Biochemist: The target is gamma-aminobutyric acid receptor-associated protein: MKWLYKEEHPFEKRRQEGEKIRKKYPDRVPVIVEKAAKARIGDLDKKKYLVPSDLTVGQFYFLIRKRIQLRPEDALFFFVNNVIPPTSATMGQLYQDHHEEDFFLYIAYSDESVYGA

The starting design is a 92-residue minibinder: DEEEEEEEGEEEEDRFVVIPQAKAMRILQRLMEIDPEIGEEYFEAFDRGFDDSEEFQEIIEEFSELLAEGEIDEAMRRRVRRLLRRLARLVQ

Here is the predicted structure of the unmutated complex.
Amino acid sequence: MKWLYKEEHPFEKRRQEGEKIRKKYPDRVPVIVEKAAKARIGDLDKKKYLVPSDLTVGQFYFLIRKRIQLRPEDALFFFVNNVIPPTSATMGQLYQDHHEEDFFLYIAYSDESVYGA
Amino acid sequence: DEEEEEEEGEEEEDRFVVIPQAKAMRILQRLMEIDPEIGEEYFEAFDRGFDDSEEFQEIIEEFSELLAEGEIDEAMRRRVRRLLRRLARLVQ
């Protein structure tokens, strides 16, 4: 996926910030959330989140639905490394398993359950 | 104008949205199930930006205790709305 955050911020700057934030807030994880390419769904007003490690993926999903202002019938799917994470997992577990070298966790969202090509 | 907007946009985009602790999130979810109007008022306080002050923690603990009682009646709704007013004043 092409991440706008990575295009706008050099790796070294992202890595320094991610490392600093992890040290300052050991009970929270830095997360980038962006719309998947070709997704037909509302835009998210902010892409960078500092998320409690013990928050479940399902709880974070609920918040993102509210921020996009989705109707109950509208579909929403998260993708981490092109895989839909289980809703019962914690964001800390997801971060531990999938954070990138810049110390950020990247989550794509889409209205379809199949991540694009 | 463009110069100022571009710089501020990057700095604001770089700022983290701080997500409240899981307990505060569980309260939101339960309030939305009980009464969507109450849940939306609570969520608006979220969106204005929480801090982790002692008063905020006290309000969150009172919500937790109230919702743990199990019965949803008019007395509980009145107590919930009083807590919402405290929360709204805190995040002003």
């Amino acid at each position: 996926m092409k991440w706008l955050y990575k295009e706008e911020h050099p790796f070294e700057k992202r890595r320094q910030e991610g490392e600093k934030i992890r040290k300052k807030y050991p009970d929270r994880v830095p997360v980038i959330v962006e719309k998947a390419a070709k997704a037909r769904i509302g835009d998210l007003d902010k892409k960078k989140y500092l998320v409690p490690s013990d928050l479940t993926v399902g709880q974070f999903y609920f918040l993102i639905r509210k921020r996009i202002q989705l109707r109950p019938e509208d579909a929403l799917f998260f993708f981490v490394n092109n895989v839909i994470p289980p809703t019962s997992a914690t964001m800390g577990q997801l971060y531990q398993d999938h954070h990138e070298e810049d110390f950020f966790l990247y989550i794509a969202y889409s209205d379809e359950s199949v991540y694009g090509a | 104008d463009e110069e100022e907007e571009e710089e501020e946009g990057e700095e604001e985009e770089d700022r983290f949205v701080v997500i409240p602790q899981a307990k505060a999130m569980r309260i939101l979810q339960r309030l939305m199930e009980i009464d969507p109007e109450i849940g939306e008022e609570y969520f608006e306080a979220f969106d204005r930006g929480f801090d982790d002050s002692e008063e905020f923690q006290e309000i969150i603990e009172e919500f937790s205790e109230l919702l743990a009682e199990g019965e949803i009646d008019e007395a509980m709704r009145r107590r919930v709305r009083r807590l919402l007013r405290r929360l709204a004043r805190l995040v002003q």

How does it sit?

Structural biologist: All structures and binding effects here are computed, not measured. A binder loop pairs its backbone with target Lys48 and Leu50, setting Phe16 against target Ile21, Pro30 and Phe104, and Ile19 against target Tyr49, Val51 and Leu63. The binder's second and third helices cover the target helix bearing Phe62, Lys66 and Arg67.

Biochemist: Does the binder attach better after Glu13Tyr?

Structural biologist: No, it is predicted to attach far less well. This loop glutamate only grazes target Lys48, and the variant cannot be placed reliably, so contacts don't explain the drop.

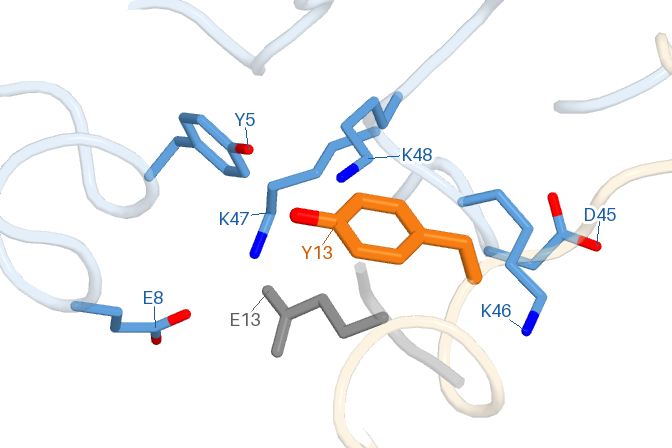
Glu13Tyr overlaid on the earlier pose near target Lys48, with the old side chain gray, the new orange and target residues blue. Here and below, any dashes link polar atoms that lie close in one sampled model; the text follows the consensus of the predictions, so the two can differ.

Biochemist: Does combining Glu13Arg, Phe16Asn, Pro20Asp and Met25Leu gain or lose affinity?

Structural biologist: It loses much predicted affinity, and its pose is uncertain. Taking Phe16's ring out of a largely hydrophobic pocket is a plausible cause, though no edit is isolated.

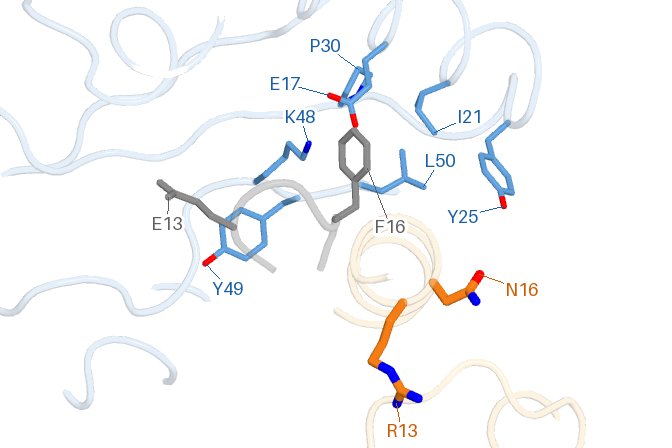
Phe16Asn and Glu13Arg overlaid on the earlier pose near target Ile21, Pro30 and Lys48.

Biochemist: With Met32Ala, is binding predicted to drop?

Structural biologist: Yes, it is. Met32, on the second helix, rests against target Phe62, and alanine appears too short to reach.

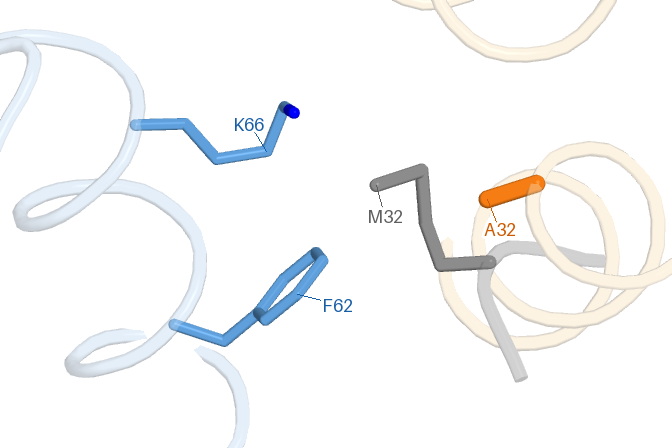
Met32Ala beside target Phe62 and Lys66.

Biochemist: Does Leu28Phe reduce binding?

Structural biologist: No, predicted binding holds. The ring keeps this second-helix position against target Phe62 and adds Lys66, without evident benefit. The starting design remains the baseline.

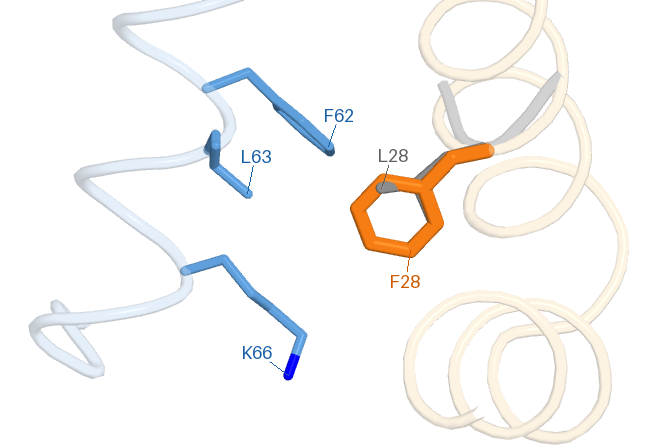
Leu28Phe beside target Phe62, Leu63 and Lys66.

Biochemist: How does a design with Glu7Gln, Phe16Tyr, Gln21Ser and Met25Thr compare with the baseline?

Structural biologist: It gains greatly in predicted affinity and becomes the baseline. Tyr16 keeps the ring's packing and adds a hydrogen bond to target Glu17. Thr25 retains target Gln59 and Leu63 but gives up Leu55 and Phe62. Ser21 is peripheral, and Gln7 makes no lasting contact. The new hydroxyl may help, but the edits share the credit.

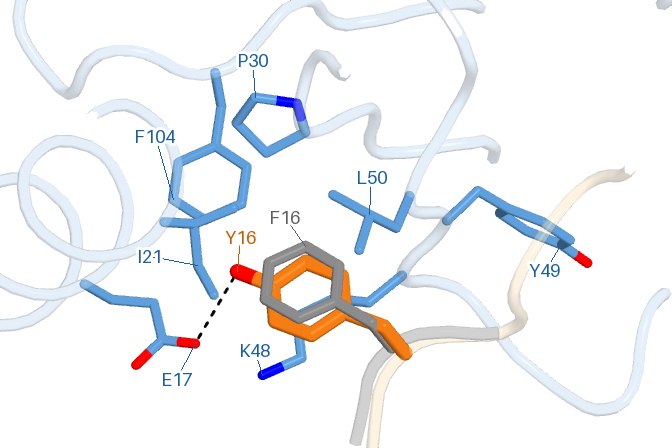
Phe16Tyr among target Glu17, Ile21 and Phe104.

Biochemist: Does it attach better after Tyr16Phe, Thr25Ile, Phe50Glu and Glu71Gly?

Structural biologist: No, modelled attachment weakens. Ile25 adds target Leu55, but Phe16 cannot hydrogen-bond to target Glu17, and binder position 50 leaves target Arg28. Either loss could matter, while position 71 stays off the interface.

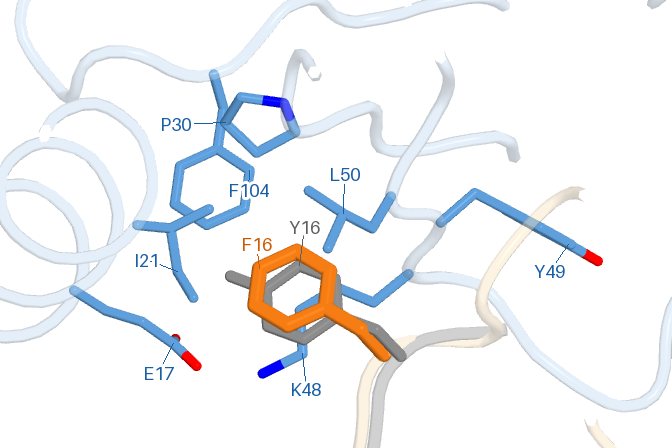
Tyr16Phe among target Glu17, Ile21 and Phe104.

Biochemist: Does Asp14Leu gain or lose affinity?

Structural biologist: Neither; predicted affinity is about unchanged. The loop aspartate only brushes target Lys48 in this baseline, and leucine merely skims it and target His9.

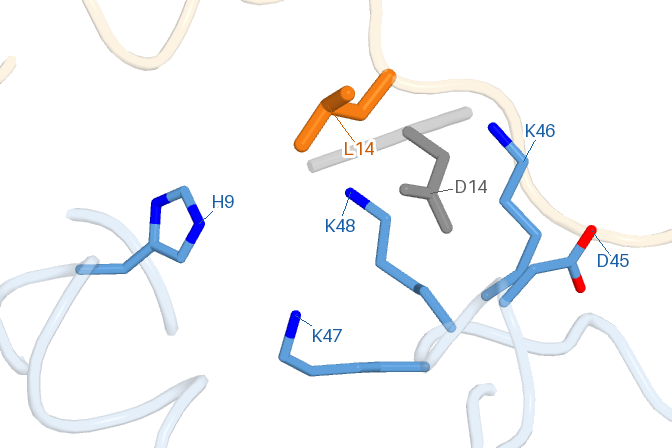
Asp14Leu near target His9 and Lys48.

Biochemist: Suppose Tyr16Asp, Val17Thr, Phe43Tyr and Phe50Met are introduced. Is binding expected to drop?

Structural biologist: Yes, a drop is predicted, and the pose shifts. Asp16 abandons the aromatic pocket, Thr17 loses the backbone bond to target Lys48, and Met50 leaves target Arg28. A hydrogen bond from Tyr43 to target Arg67 apparently cannot compensate.

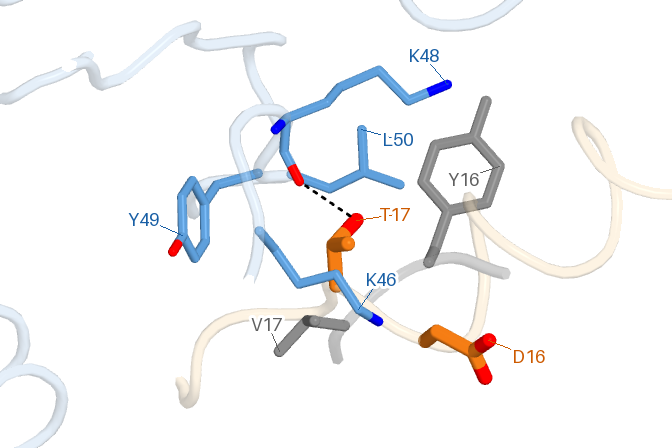
Tyr16Asp and Val17Thr near target Lys48 and Tyr49, with the old binder overlaid on the new pose.

Biochemist: Does Arg26Tyr reduce binding?

Structural biologist: No, computed binding holds. Either side chain at this second-helix position hardly reaches target Gln59.

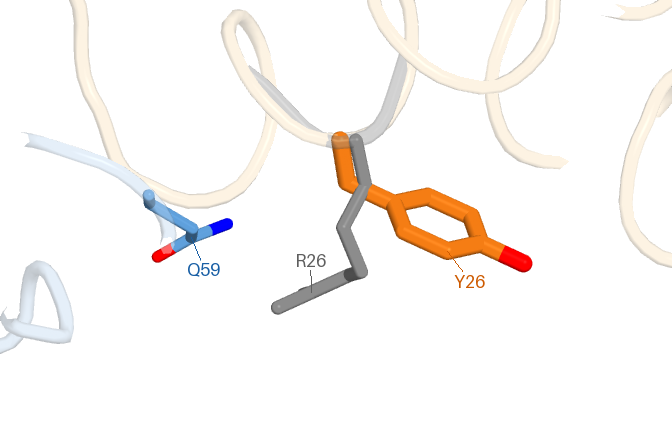
Arg26Tyr near target Gln59.

Biochemist: Against the baseline, do Glu12Asp, Glu13Ala, Phe43Gly and Asp52Ser together gain or lose affinity?

Structural biologist: They lose predicted affinity, and the binder moves. The edited loop positions have no stable contacts before or after, whereas Gly43 loses the ring's packing against target Lys66 and Arg67. Glycine may also loosen the third helix, though its effect isn't isolated.

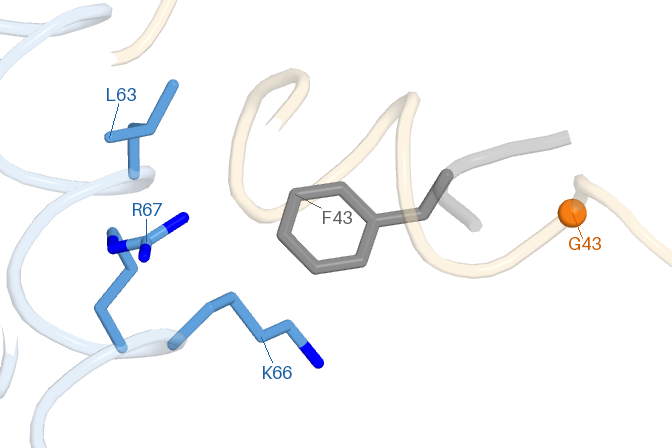
Phe43Gly beside target Leu63, Lys66 and Arg67.

Biochemist: Does Val17Tyr make the binder attach better?

Structural biologist: No, it is predicted to attach about as before. Tyrosine adds a hydrogen bond to target Arg67 and keeps valine's packing and backbone bonds to target Lys48 and Leu50. Those shared features may matter more than size.

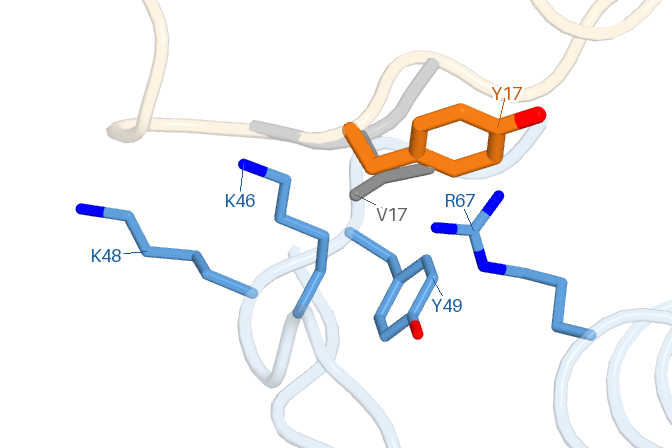
Val17Tyr among target Lys46, Tyr49 and Arg67.

Biochemist: Does Asp47Glu gain or lose affinity?

Structural biologist: Neither, by prediction. Both acids form a salt bridge from the third helix to target Arg67.

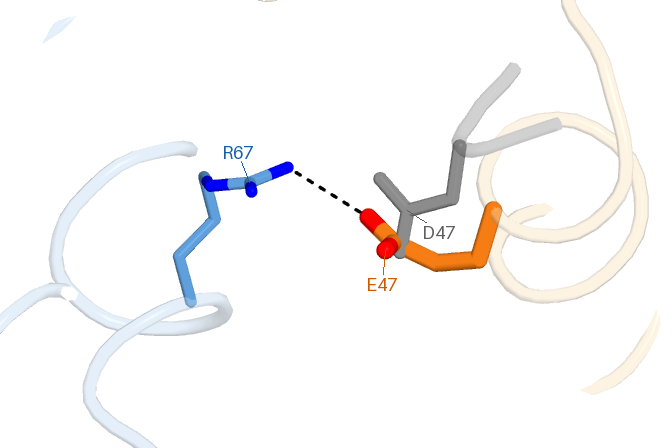
Asp47Glu beside target Arg67.

Biochemist: With Glu13Lys, is binding predicted to drop?

Structural biologist: No, it is predicted to stay level. Glutamate has no lasting contact here and lysine only grazes target Lys46, so the charge seems unimportant.

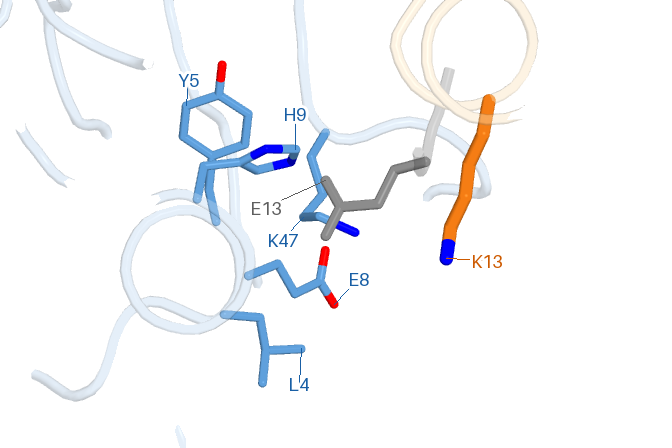
Glu13Lys near target Tyr5, Glu8 and His9.

Biochemist: Does Leu28Ile reduce binding?

Structural biologist: Yes, it reduces predicted binding. Leucine touches target Phe62 and Lys66 in this baseline, while isoleucine keeps only Phe62. Since phenylalanine is tolerated, branching next to the backbone may fit this helical site poorly.

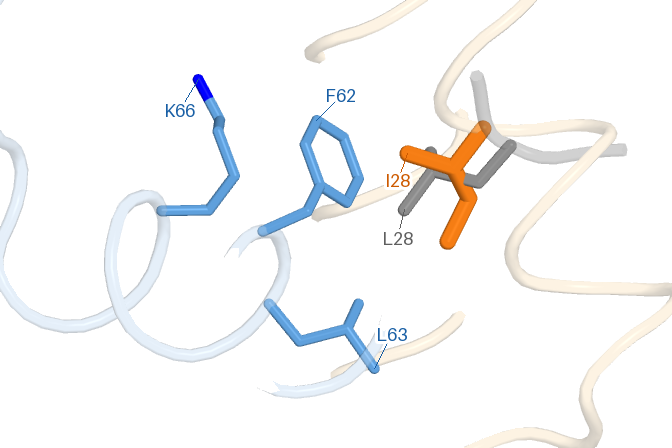
Leu28Ile beside target Phe62 and Lys66.

Biochemist: How do Tyr16Phe, Ile19Val, Thr25Ile and Phe50Leu together compare with the baseline?

Structural biologist: They lose predicted affinity. Val19 keeps its backbone bonds and Ile25 keeps threonine's partners, but position 16's bond to target Glu17 and position 50's packing against target Arg28 again vanish together. Their effects cannot be separated.

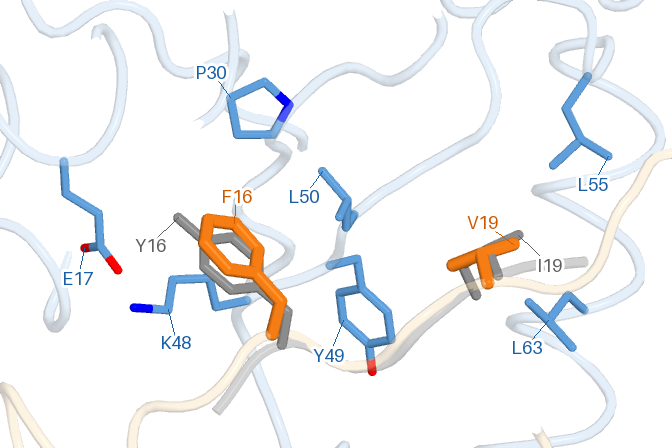
Tyr16Phe and Ile19Val near target Glu17, Tyr49 and Leu63.

Biochemist: Is attachment better after Asp14Glu, Arg15Lys, Leu28Val and Phe43Gln?

Structural biologist: No, it is predicted to be far weaker. The loop edits stay peripheral, but Val28 loses target Phe62 and Lys66, Gln43 barely reaches that helix, and binder Glu40 loses its salt bridge to target Lys66. Poorer hydrophobic cover is a likely explanation.

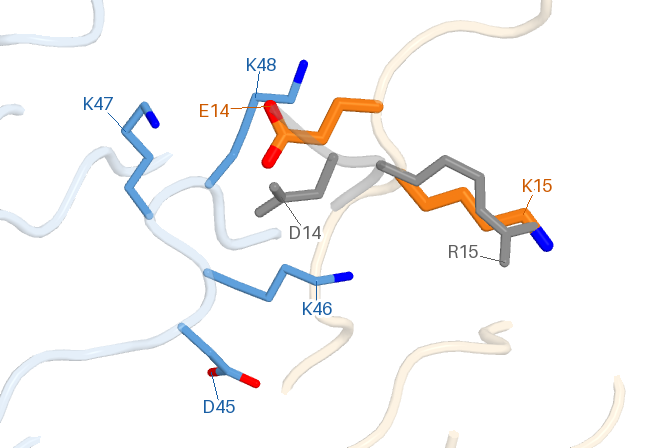
Asp14Glu and Arg15Lys near target Lys46 and Lys48.

Biochemist: Does combining Glu13Lys, Ala22Val, Leu28Phe and Glu40Thr gain or lose affinity?

Structural biologist: Neither; modelled affinity is similar. Thr40 gives up the salt bridge, and Val22 loses a backbone bond to target Gln59 while adding Asp54. Phe28 adds target Leu63, and Lys13 stays free. Gains and losses may cancel.

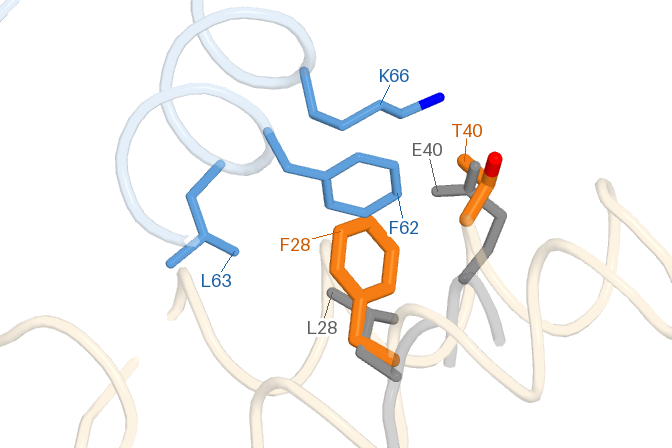
Leu28Phe and Glu40Thr beside target Phe62, Leu63 and Lys66.

Biochemist: Suppose Gln29Met is introduced. Is binding predicted to drop?

Structural biologist: No, it is predicted to rise, and this becomes the baseline. Glutamine lies against target Phe62, while methionine also reaches target Gln59, and binder Phe46 now meets target Leu63. A flexible, nonpolar side chain probably suits that aromatic surface better than an amide.

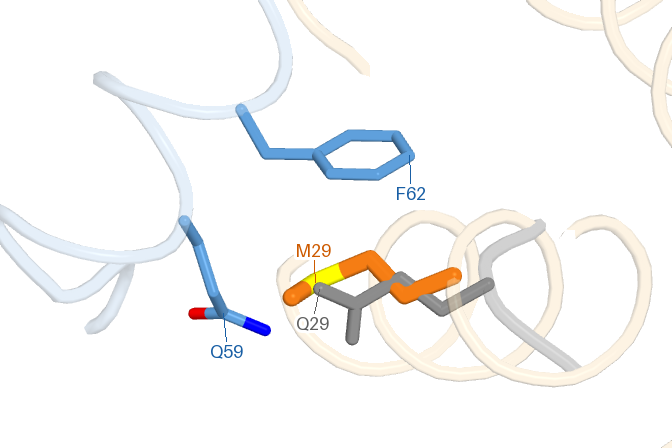
Gln29Met beside target Gln59 and Phe62.

Biochemist: Does Ile19Val reduce binding?

Structural biologist: Yes, predicted binding falls. The backbone bonds to target Arg28 and Leu50 persist, but binder positions 19 and 46 both lose target Leu63. The smaller valine probably fills this pocket less well.

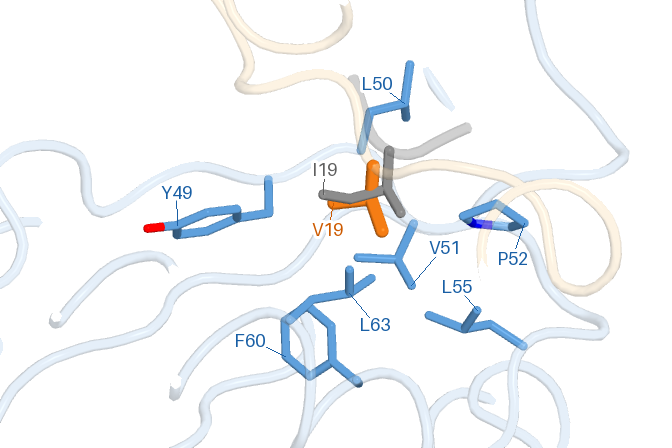
Ile19Val among target Tyr49, Val51 and Leu63.

Biochemist: Which design is best overall?

Structural biologist: The one carrying Glu7Gln, Phe16Tyr, Gln21Ser, Met25Thr and Gln29Met. It has a confidently modelled interface and is predicted to bind far better than the start: DEEEEEQEGEEEEDRYVVIPSAKATRILMRLMEIDPEIGEEYFEAFDRGFDDSEEFQEIIEEFSELLAEGEIDEAMRRRVRRLLRRLARLVQ

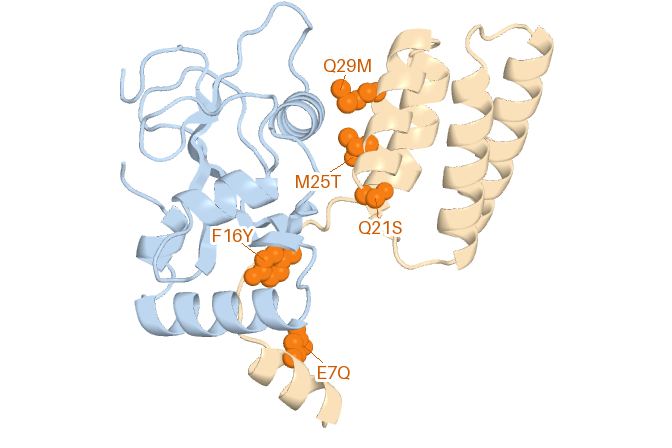
The final complex, with the target pale blue, the binder pale orange and changed side chains as orange spheres.

Biochemist: What does this target want from a binder?

Structural biologist: The predictions favor a loop that pairs its backbone with target Lys48 and Leu50 and fills the pockets alongside. That means an aromatic at binder position 16, probably best as tyrosine reaching target Glu17, valine or tyrosine at 17, and isoleucine at 19.

They also favor nonpolar cover of the target helix: binder Met29, Met32 and leucine or phenylalanine at 28 around target Phe62, with binder Phe43 against target Lys66. Either acid serves at binder position 47, opposite target Arg67.

They argue against shortening binder Ile19 or Met32, branching near the backbone at 28 and, for unclear reasons, tyrosine at 13. Removing the rings at binder positions 16, 43 or 50 also looks unfavorable, though that evidence comes only from combined edits.